# Antibody swaps against a Rho termination protein

A phenylalanine, set in a loop between a lysine and a proline, is the only aromatic residue at the site this antibody Fv is modelled to contact. The target is a Rho termination protein from unclassified Acidobacteriota, or possibly one domain of it.

Target sequence: MEWKDLEKMTVLKLREEALKFPEIEGVHGKNKEQLMDELAKSLGIEKPHVHFAEKVVHTKSDLKHKIKELKTERENVLQAHDHKKLHDVRRQVHKLKHEIRKIEAKAAHS

Starting antibody: VH: QVQLVQSGAEVKKPGASVKVSCKASGYTFKHYFIHWVRQAPGQGLEWMGYINPQTGGAKYNEKFKGKATMTSDTSASTAYMELSSLRSDDTAVYYCARSPMHGPLSFDYWGQGTTVTVSS VL: DIVMTQSPSTLSASVGDRVTITCKASQSISKHLAWYQQKPGKAPKLLISDASTLQSGVPSRFSGSGSGTEFTLTISSLQPDDFATYFCQQGLKSPLTFGQGTKLEIK

The predicted pose of the binder on its target:
Amino acid sequence: MEWKDLEKMTVLKLREEALKFPEIEGVHGKNKEQLMDELAKSLGIEKPHVHFAEKVVHTKSDLKHKIKELKTERENVLQAHDHKKLHDVRRQVHKLKHEIRKIEAKAAHS
Amino acid sequence: QVQLVQSGAEVKKPGASVKVSCKASGYTFKHYFIHWVRQAPGQGLEWMGYINPQTGGAKYNEKFKGKATMTSDTSASTAYMELSSLRSDDTAVYYCARSPMHGPLSFDYWGQGTTVTVSS
Amino acid sequence: DIVMTQSPSTLSASVGDRVTITCKASQSISKHLAWYQQKPGKAPKLLISDASTLQSGVPSRFSGSGSGTEFTLTISSLQPDDFATYFCQQGLKSPLTFGQGTKLEIK
Repeated sequence: MEWKDLEKMTVLKLREEALKFPEIEGVHGKNKEQLMDELAKSLGIEKPHVHFAEKVVHTKSDLKHKIKELKTERENVLQAHDHKKLHDVRRQVHKLKHEIRKIEAKAAHS
Repeated sequence: QVQLVQSGAEVKKPGASVKVSCKASGYTFKHYFIHWVRQAPGQGLEWMGYINPQTGGAKYNEKFKGKATMTSDTSASTAYMELSSLRSDDTAVYYCARSPMHGPLSFDYWGQGTTVTVSS
Repeated sequence: DIVMTQSPSTLSASVGDRVTITCKASQSISKHLAWYQQKPGKAPKLLISDASTLQSGVPSRFSGSGSGTEFTLTISSLQPDDFATYFCQQGLKSPLTFGQGTKLEIK
């Protein structure tokens, strides 16, 4: 069983599996992410990570959030007519979208 | 080729303790729970609890909390159950059995059983 | 605790008979039911997991069915090797629990 198998489970299924582990307590009070983290620890499954800029590991959700922030900054930079900063922001958005495409391509082939 | 081999029969006096071992072979020990099941003479099967060899965590049937202590040694592929403060009604055959850690918990391989007799 | 009740407690049958053993759970256990065979002086042997999945090496005359609270084990044509005690077991919730057993005897 791998991390991707946990990701496919519903919260209800994750709770059912977590109740089998004596070291996992408060199962009904935990969200999907908490249940996945604890199940992975109990099963010996490594949590995958993603690197971008400076080799920082991020999830697809983190990258989408960063893109949203950069798009807001892009609008402000456009109104200020700062062409150098606009180029930089566009480059960053492109880079992050590329990282998301890599993650999605990996998931489609697994 | 999956095998669980338990330690031999024990005769004990009331108030003593006993530690039963269960040595696993033919599979990756840390990937399966080890359960303990007792059967008193002429009686049915009673689940006592299990241990997660991956983490060392144990879960007990409430009836046996304070009576049974379940541990494991992953490097030796061996699970243990210690019974304390033995009484005559602890006389039973004690089995170890493995189960998968995910999906329905069922016991696909069992040890041969260890008879513990408690008499004065 | 989920109580597992088997019926009958004792069953007498002849070689070649079709026999059915019933197991009832005190609350729904979905398909989280296993069946075991135990012969005198021996450990139980898993026959069926997940209500209906035949364990490798178990003869095809054994079958299981059911979901929720009612389950059956069927032996389609009883053989001499089948005289034993049979237990059901729920694998859904701690504490895991067994039925009281059904002793299958030759008539």

Every structure and outcome here is a computer prediction, with nothing measured at the bench. Numbering runs sequentially along each chain. Each trial makes one swap in the template, meaning the best design so far.

Trial 1. Q: What follows from Y to D at heavy-chain position 50? A: A large predicted loss. In CDR-H2, Y50 hydrogen-bonds to the backbone of target K20 and rests against target P22. The variant cannot be placed reliably, perhaps because aspartate is short, charged and unable to donate that bond.

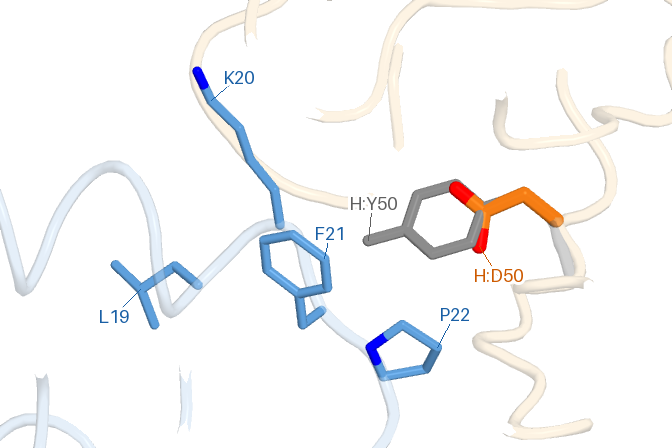
Heavy-chain Y (gray) to D (orange) at position 50, overlaid on the template's pose, with target L19 through P22 in blue. In every panel, a dashed line is a polar contact in that particular model; a bond that most other predictions lack is treated as absent in the text.

Trial 2. Q: What about Y to Q at heavy-chain position 50? A: The prediction is about level, and the template stays. Glutamine keeps tyrosine's contacts with target K20 and P22 while others shift nearby. A neutral hydrogen-bond donor apparently suffices, even without a ring.

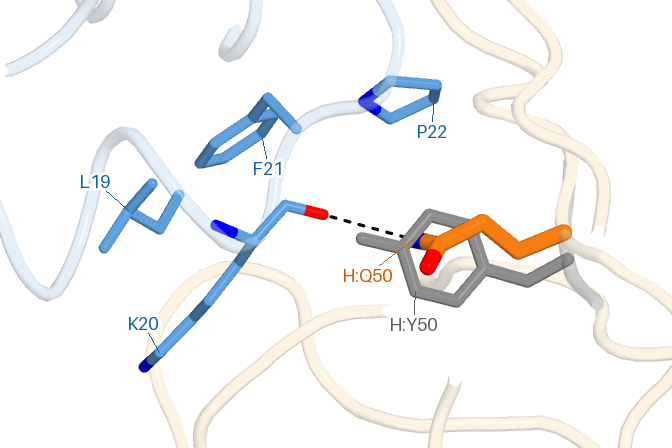
Heavy-chain Y to Q at position 50, with target L19 through P22.

Trial 3. Q: How does G to W at heavy-chain position 57 fare? A: It underperforms in silico. This CDR-H2 glycine only grazes target P22 and E23. Tryptophan leaves the complex uncertain, suggesting that the loop needs glycine's small size or flexibility.

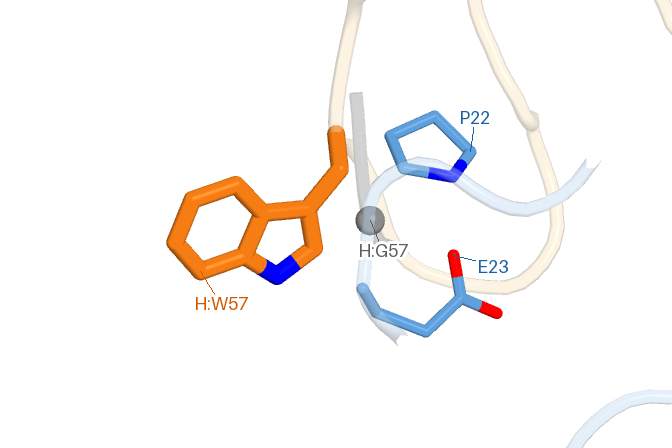
Heavy-chain G to W at position 57, beside target P22 and E23.

Trial 4. Q: What does Q to N at heavy-chain position 54 do? A: It brings a predicted gain and becomes the template. In CDR-H2, glutamine merely brushes target K41, S42 and G44, whereas asparagine hydrogen-bonds to the backbones of K41 and S42. Heavy-chain N52 also reaches the S42 backbone, though heavy-chain Y50 leaves target P22. The shorter amide probably fits this helix end better.

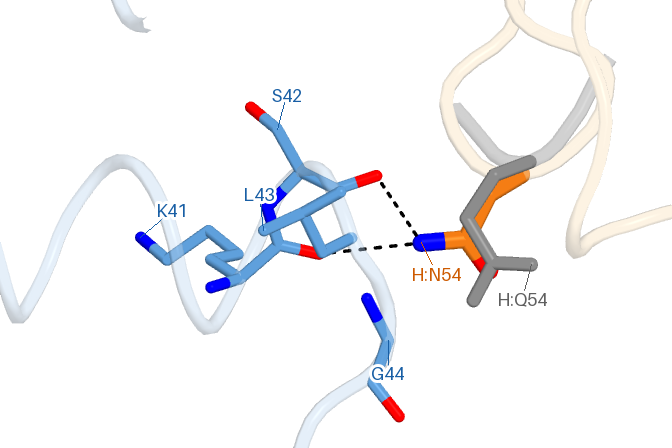
Heavy-chain Q to N at position 54, with target K41 through G44.

Trial 5. Q: And N to F at heavy-chain position 52? A: The predicted loss is large. N52, in CDR-H2, hydrogen-bonds to target E23 and the target S42 backbone. A bulky, nonpolar ring cannot make these bonds, which may be why no dependable arrangement emerges.

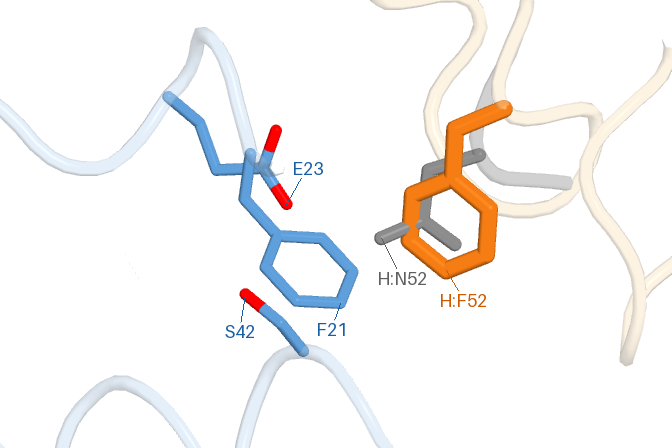
Heavy-chain N to F at position 52, with target F21, E23 and S42.

Trial 6. Q: How does Y to E at heavy-chain position 50 compare? A: It underperforms badly in silico. Tyrosine bonds to the target K20 backbone, while the glutamate variant has no clear placement. Since similarly shaped glutamine is tolerated, the negative charge or missing donor is the likely cause.

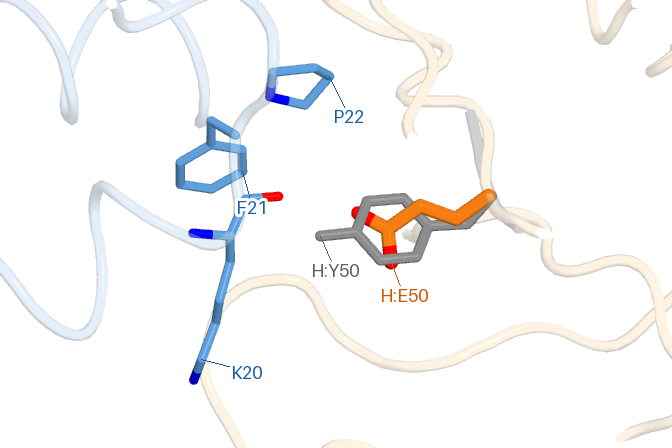
Heavy-chain Y to E at position 50, overlaid on the template's pose beside target K20, F21 and P22.

Trial 7. Q: What comes of M to D at heavy-chain position 101? A: A steep predicted loss. This CDR-H3 methionine nestles against target F21 and L43. With aspartate the docking is unresolved, plausibly because burying a charge against hydrophobic side chains is costly.

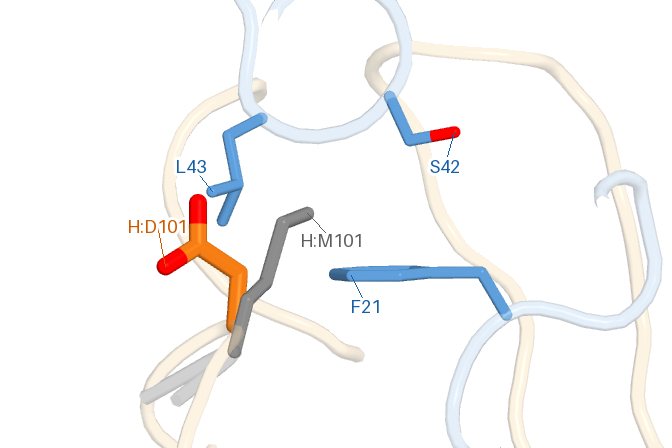
Heavy-chain M to D at position 101, overlaid on the template's pose beside target F21, S42 and L43.

Trial 8. Q: What about S to Y at light-chain position 94? A: It is roughly a tie in silico and is not kept. This CDR-L3 serine has no consistent target contact, while tyrosine lies against target K20 and bonds to its backbone. The heavy chain gains some packing but loses hydrogen bonds to target E17, L19 and K41, so the effects may cancel.

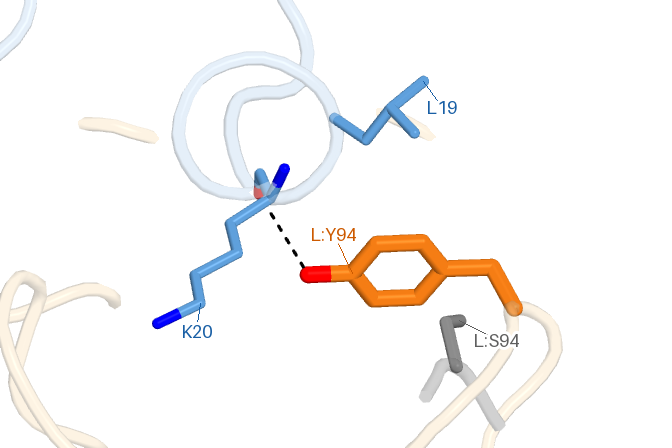
Light-chain S to Y at position 94, with target L19 and K20.

Trial 9. Q: How does M to P at heavy-chain position 101 fare? A: The result is a predicted loss. Proline touches target F21 and L43 as methionine does, so the contacts do not explain the drop.

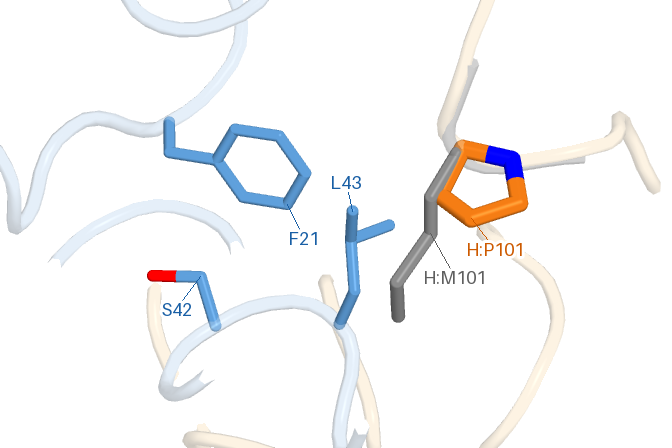
Heavy-chain M to P at position 101, with target F21, S42 and L43.

Trial 10. Q: What follows from G to K at heavy-chain position 57? A: It underperforms by a wide margin in silico. Glycine skims target P22 and E23, and the lysine variant finds no convincing fit despite that nearby acid. As with tryptophan, a large side chain may crowd or distort the loop.

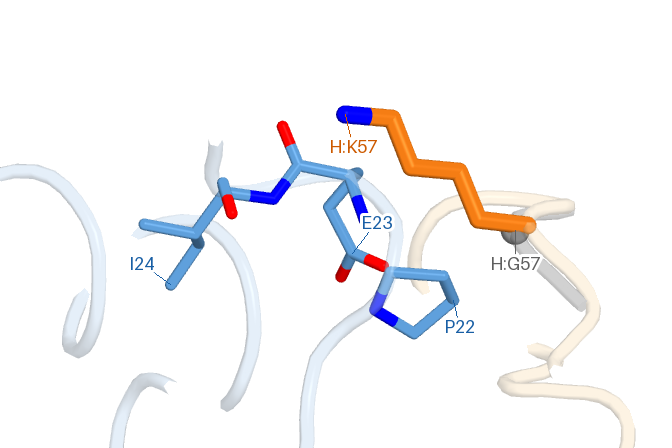
Heavy-chain G to K at position 57, overlaid on the template's pose beside target P22, E23 and I24.

Trial 11. Q: What does Y to D at heavy-chain position 50 do with heavy-chain N54 in place? A: Again the predicted loss is large. Tyrosine's bond to the target K20 backbone gives way to an uncertain complex, so N54 apparently cannot compensate.

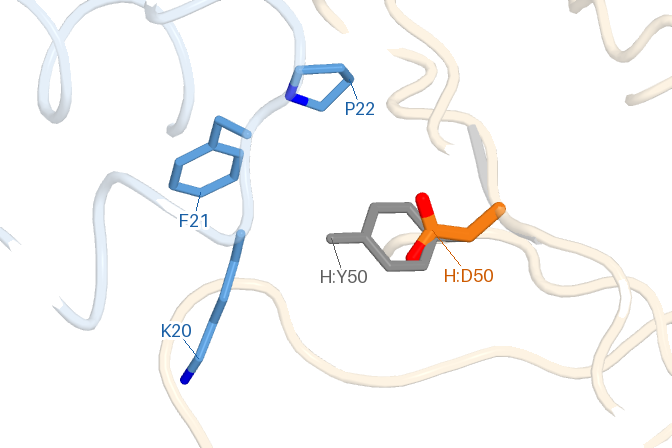
Heavy-chain Y to D at position 50, overlaid on the template's pose beside target K20, F21 and P22.

Trial 12. Q: And F to Y at heavy-chain position 33? A: This swap underperforms sharply in silico. F33, in CDR-H1, sits against target K20 and F21. Tyrosine adds only a hydroxyl, yet the placement becomes unreliable, suggesting a snug, nonpolar spot.

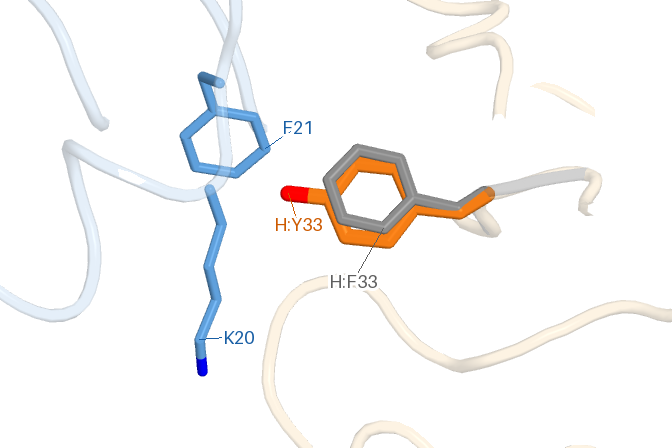
Heavy-chain F to Y at position 33, overlaid on the template's pose beside target K20 and F21.

Trial 13. Q: What comes of K to V at heavy-chain position 59? A: A predicted gain, carried forward in the template. This CDR-H2 lysine bonds to the target L19 backbone and leans on target P22. Valine keeps only the P22 contact, while the heavy-chain M101 backbone gains a hydrogen bond to target K20. A compact hydrophobic group may suit the proline ring better.

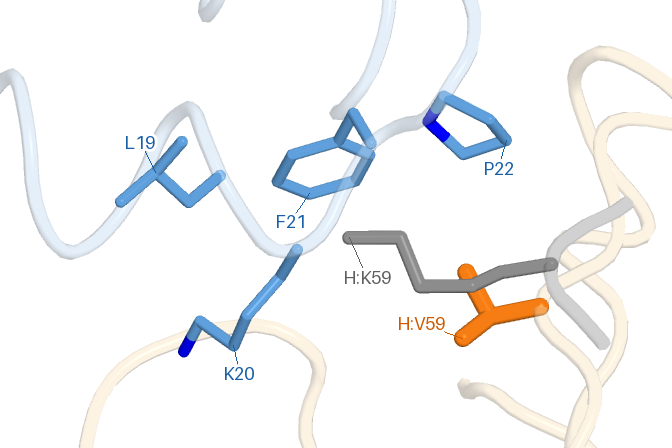
Heavy-chain K to V at position 59, with target L19 through P22.

Trial 14. Q: How does H to L at heavy-chain position 102 compare? A: It outperforms the template in silico and replaces it. From CDR-H3, histidine contacts only target M1, whereas leucine also meets target L6, M9, E17 and L43. That patch is mostly hydrophobic, which probably favors leucine over a polar ring.

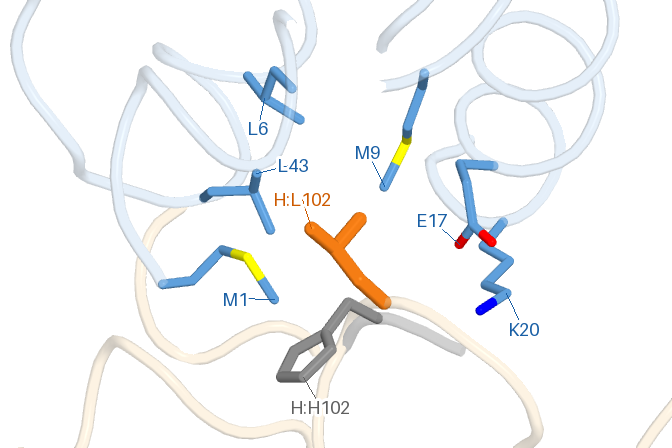
Heavy-chain H to L at position 102, with target M1, L6, M9, E17 and L43.

Trial 15. Q: What does Y to E at heavy-chain position 50 do in this template? A: It gives a large predicted loss. Where tyrosine bonds to the target K20 backbone, glutamate hardly reaches the residue. Heavy-chain F33 also slips off K20, and hydrogen bonds to target K41 and E23 disappear, although light-chain H32 gains one to target E16. The acid seems to unsettle the wider interface.

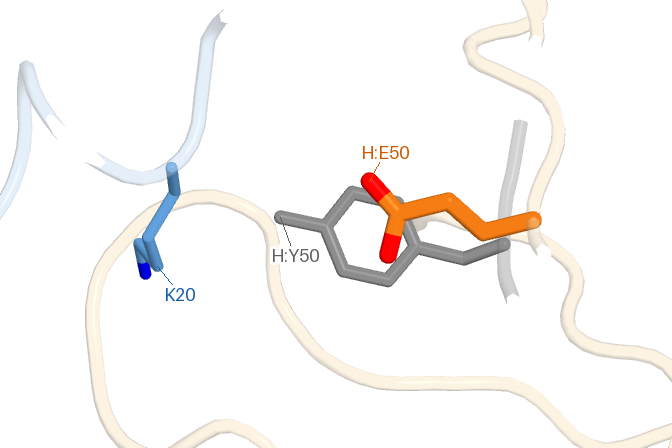
Heavy-chain Y to E at position 50, beside target K20.

Trial 16. Q: What about F to V at heavy-chain position 33? A: It underperforms heavily in silico. The ring covers target K20 and F21, and without it the complex is poorly defined. Valine is probably too small, so with tyrosine also disfavored, exact shape appears to matter.

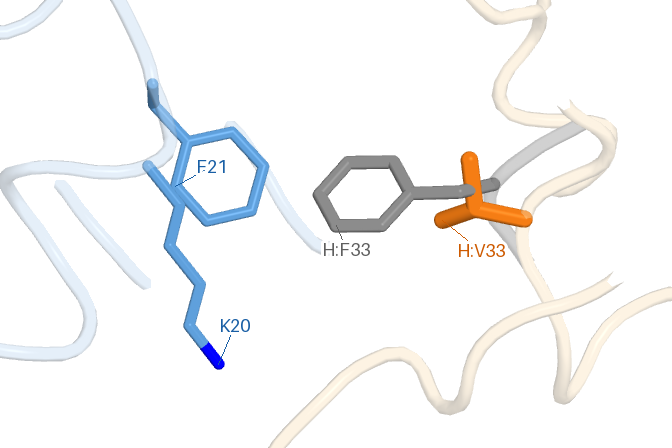
Heavy-chain F to V at position 33, with target K20 and F21.

The best design is the template from trial 14, with heavy-chain swaps Q to N at position 54, K to V at position 59 and H to L at position 102. It far outperforms the start in silico, and its interface is predicted with moderate confidence.

Final antibody: VH: QVQLVQSGAEVKKPGASVKVSCKASGYTFKHYFIHWVRQAPGQGLEWMGYINPNTGGAVYNEKFKGKATMTSDTSASTAYMELSSLRSDDTAVYYCARSPMLGPLSFDYWGQGTTVTVSS VL: DIVMTQSPSTLSASVGDRVTITCKASQSISKHLAWYQQKPGKAPKLLISDASTLQSGVPSRFSGSGSGTEFTLTISSLQPDDFATYFCQQGLKSPLTFGQGTKLEIK

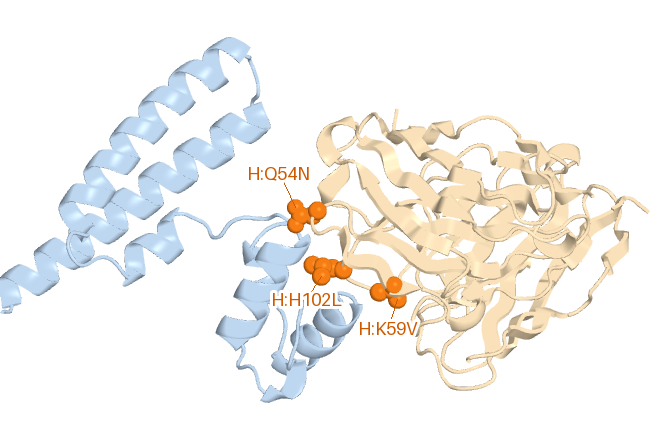
The whole final complex, with the target pale blue, the antibody pale orange and side chains that differ from the start as orange spheres.

The predictions favor a binder that surrounds target K20, F21 and P22 with nonpolar side chains. On the heavy chain, that means F33 against K20 and F21, L105 against K20, and compact V59 against P22. Heavy-chain M101 spans target F21 and L43, while L102 fills the patch around target M1, L6 and M9.

They also favor neutral hydrogen-bonding groups, mostly aimed at the target's backbone: heavy-chain Y or Q at position 50 for target K20, heavy-chain N52 and N54 for the helix end at target K41 and S42, and heavy-chain T55 for the target E23 side chain. The backbone of heavy-chain G103 adds bonds to target E17 and K20.

By the same predictions, the heavy chain should avoid acids at position 50, aspartate or proline at 101, phenylalanine at 52, large side chains at 57, and tyrosine or valine at 33.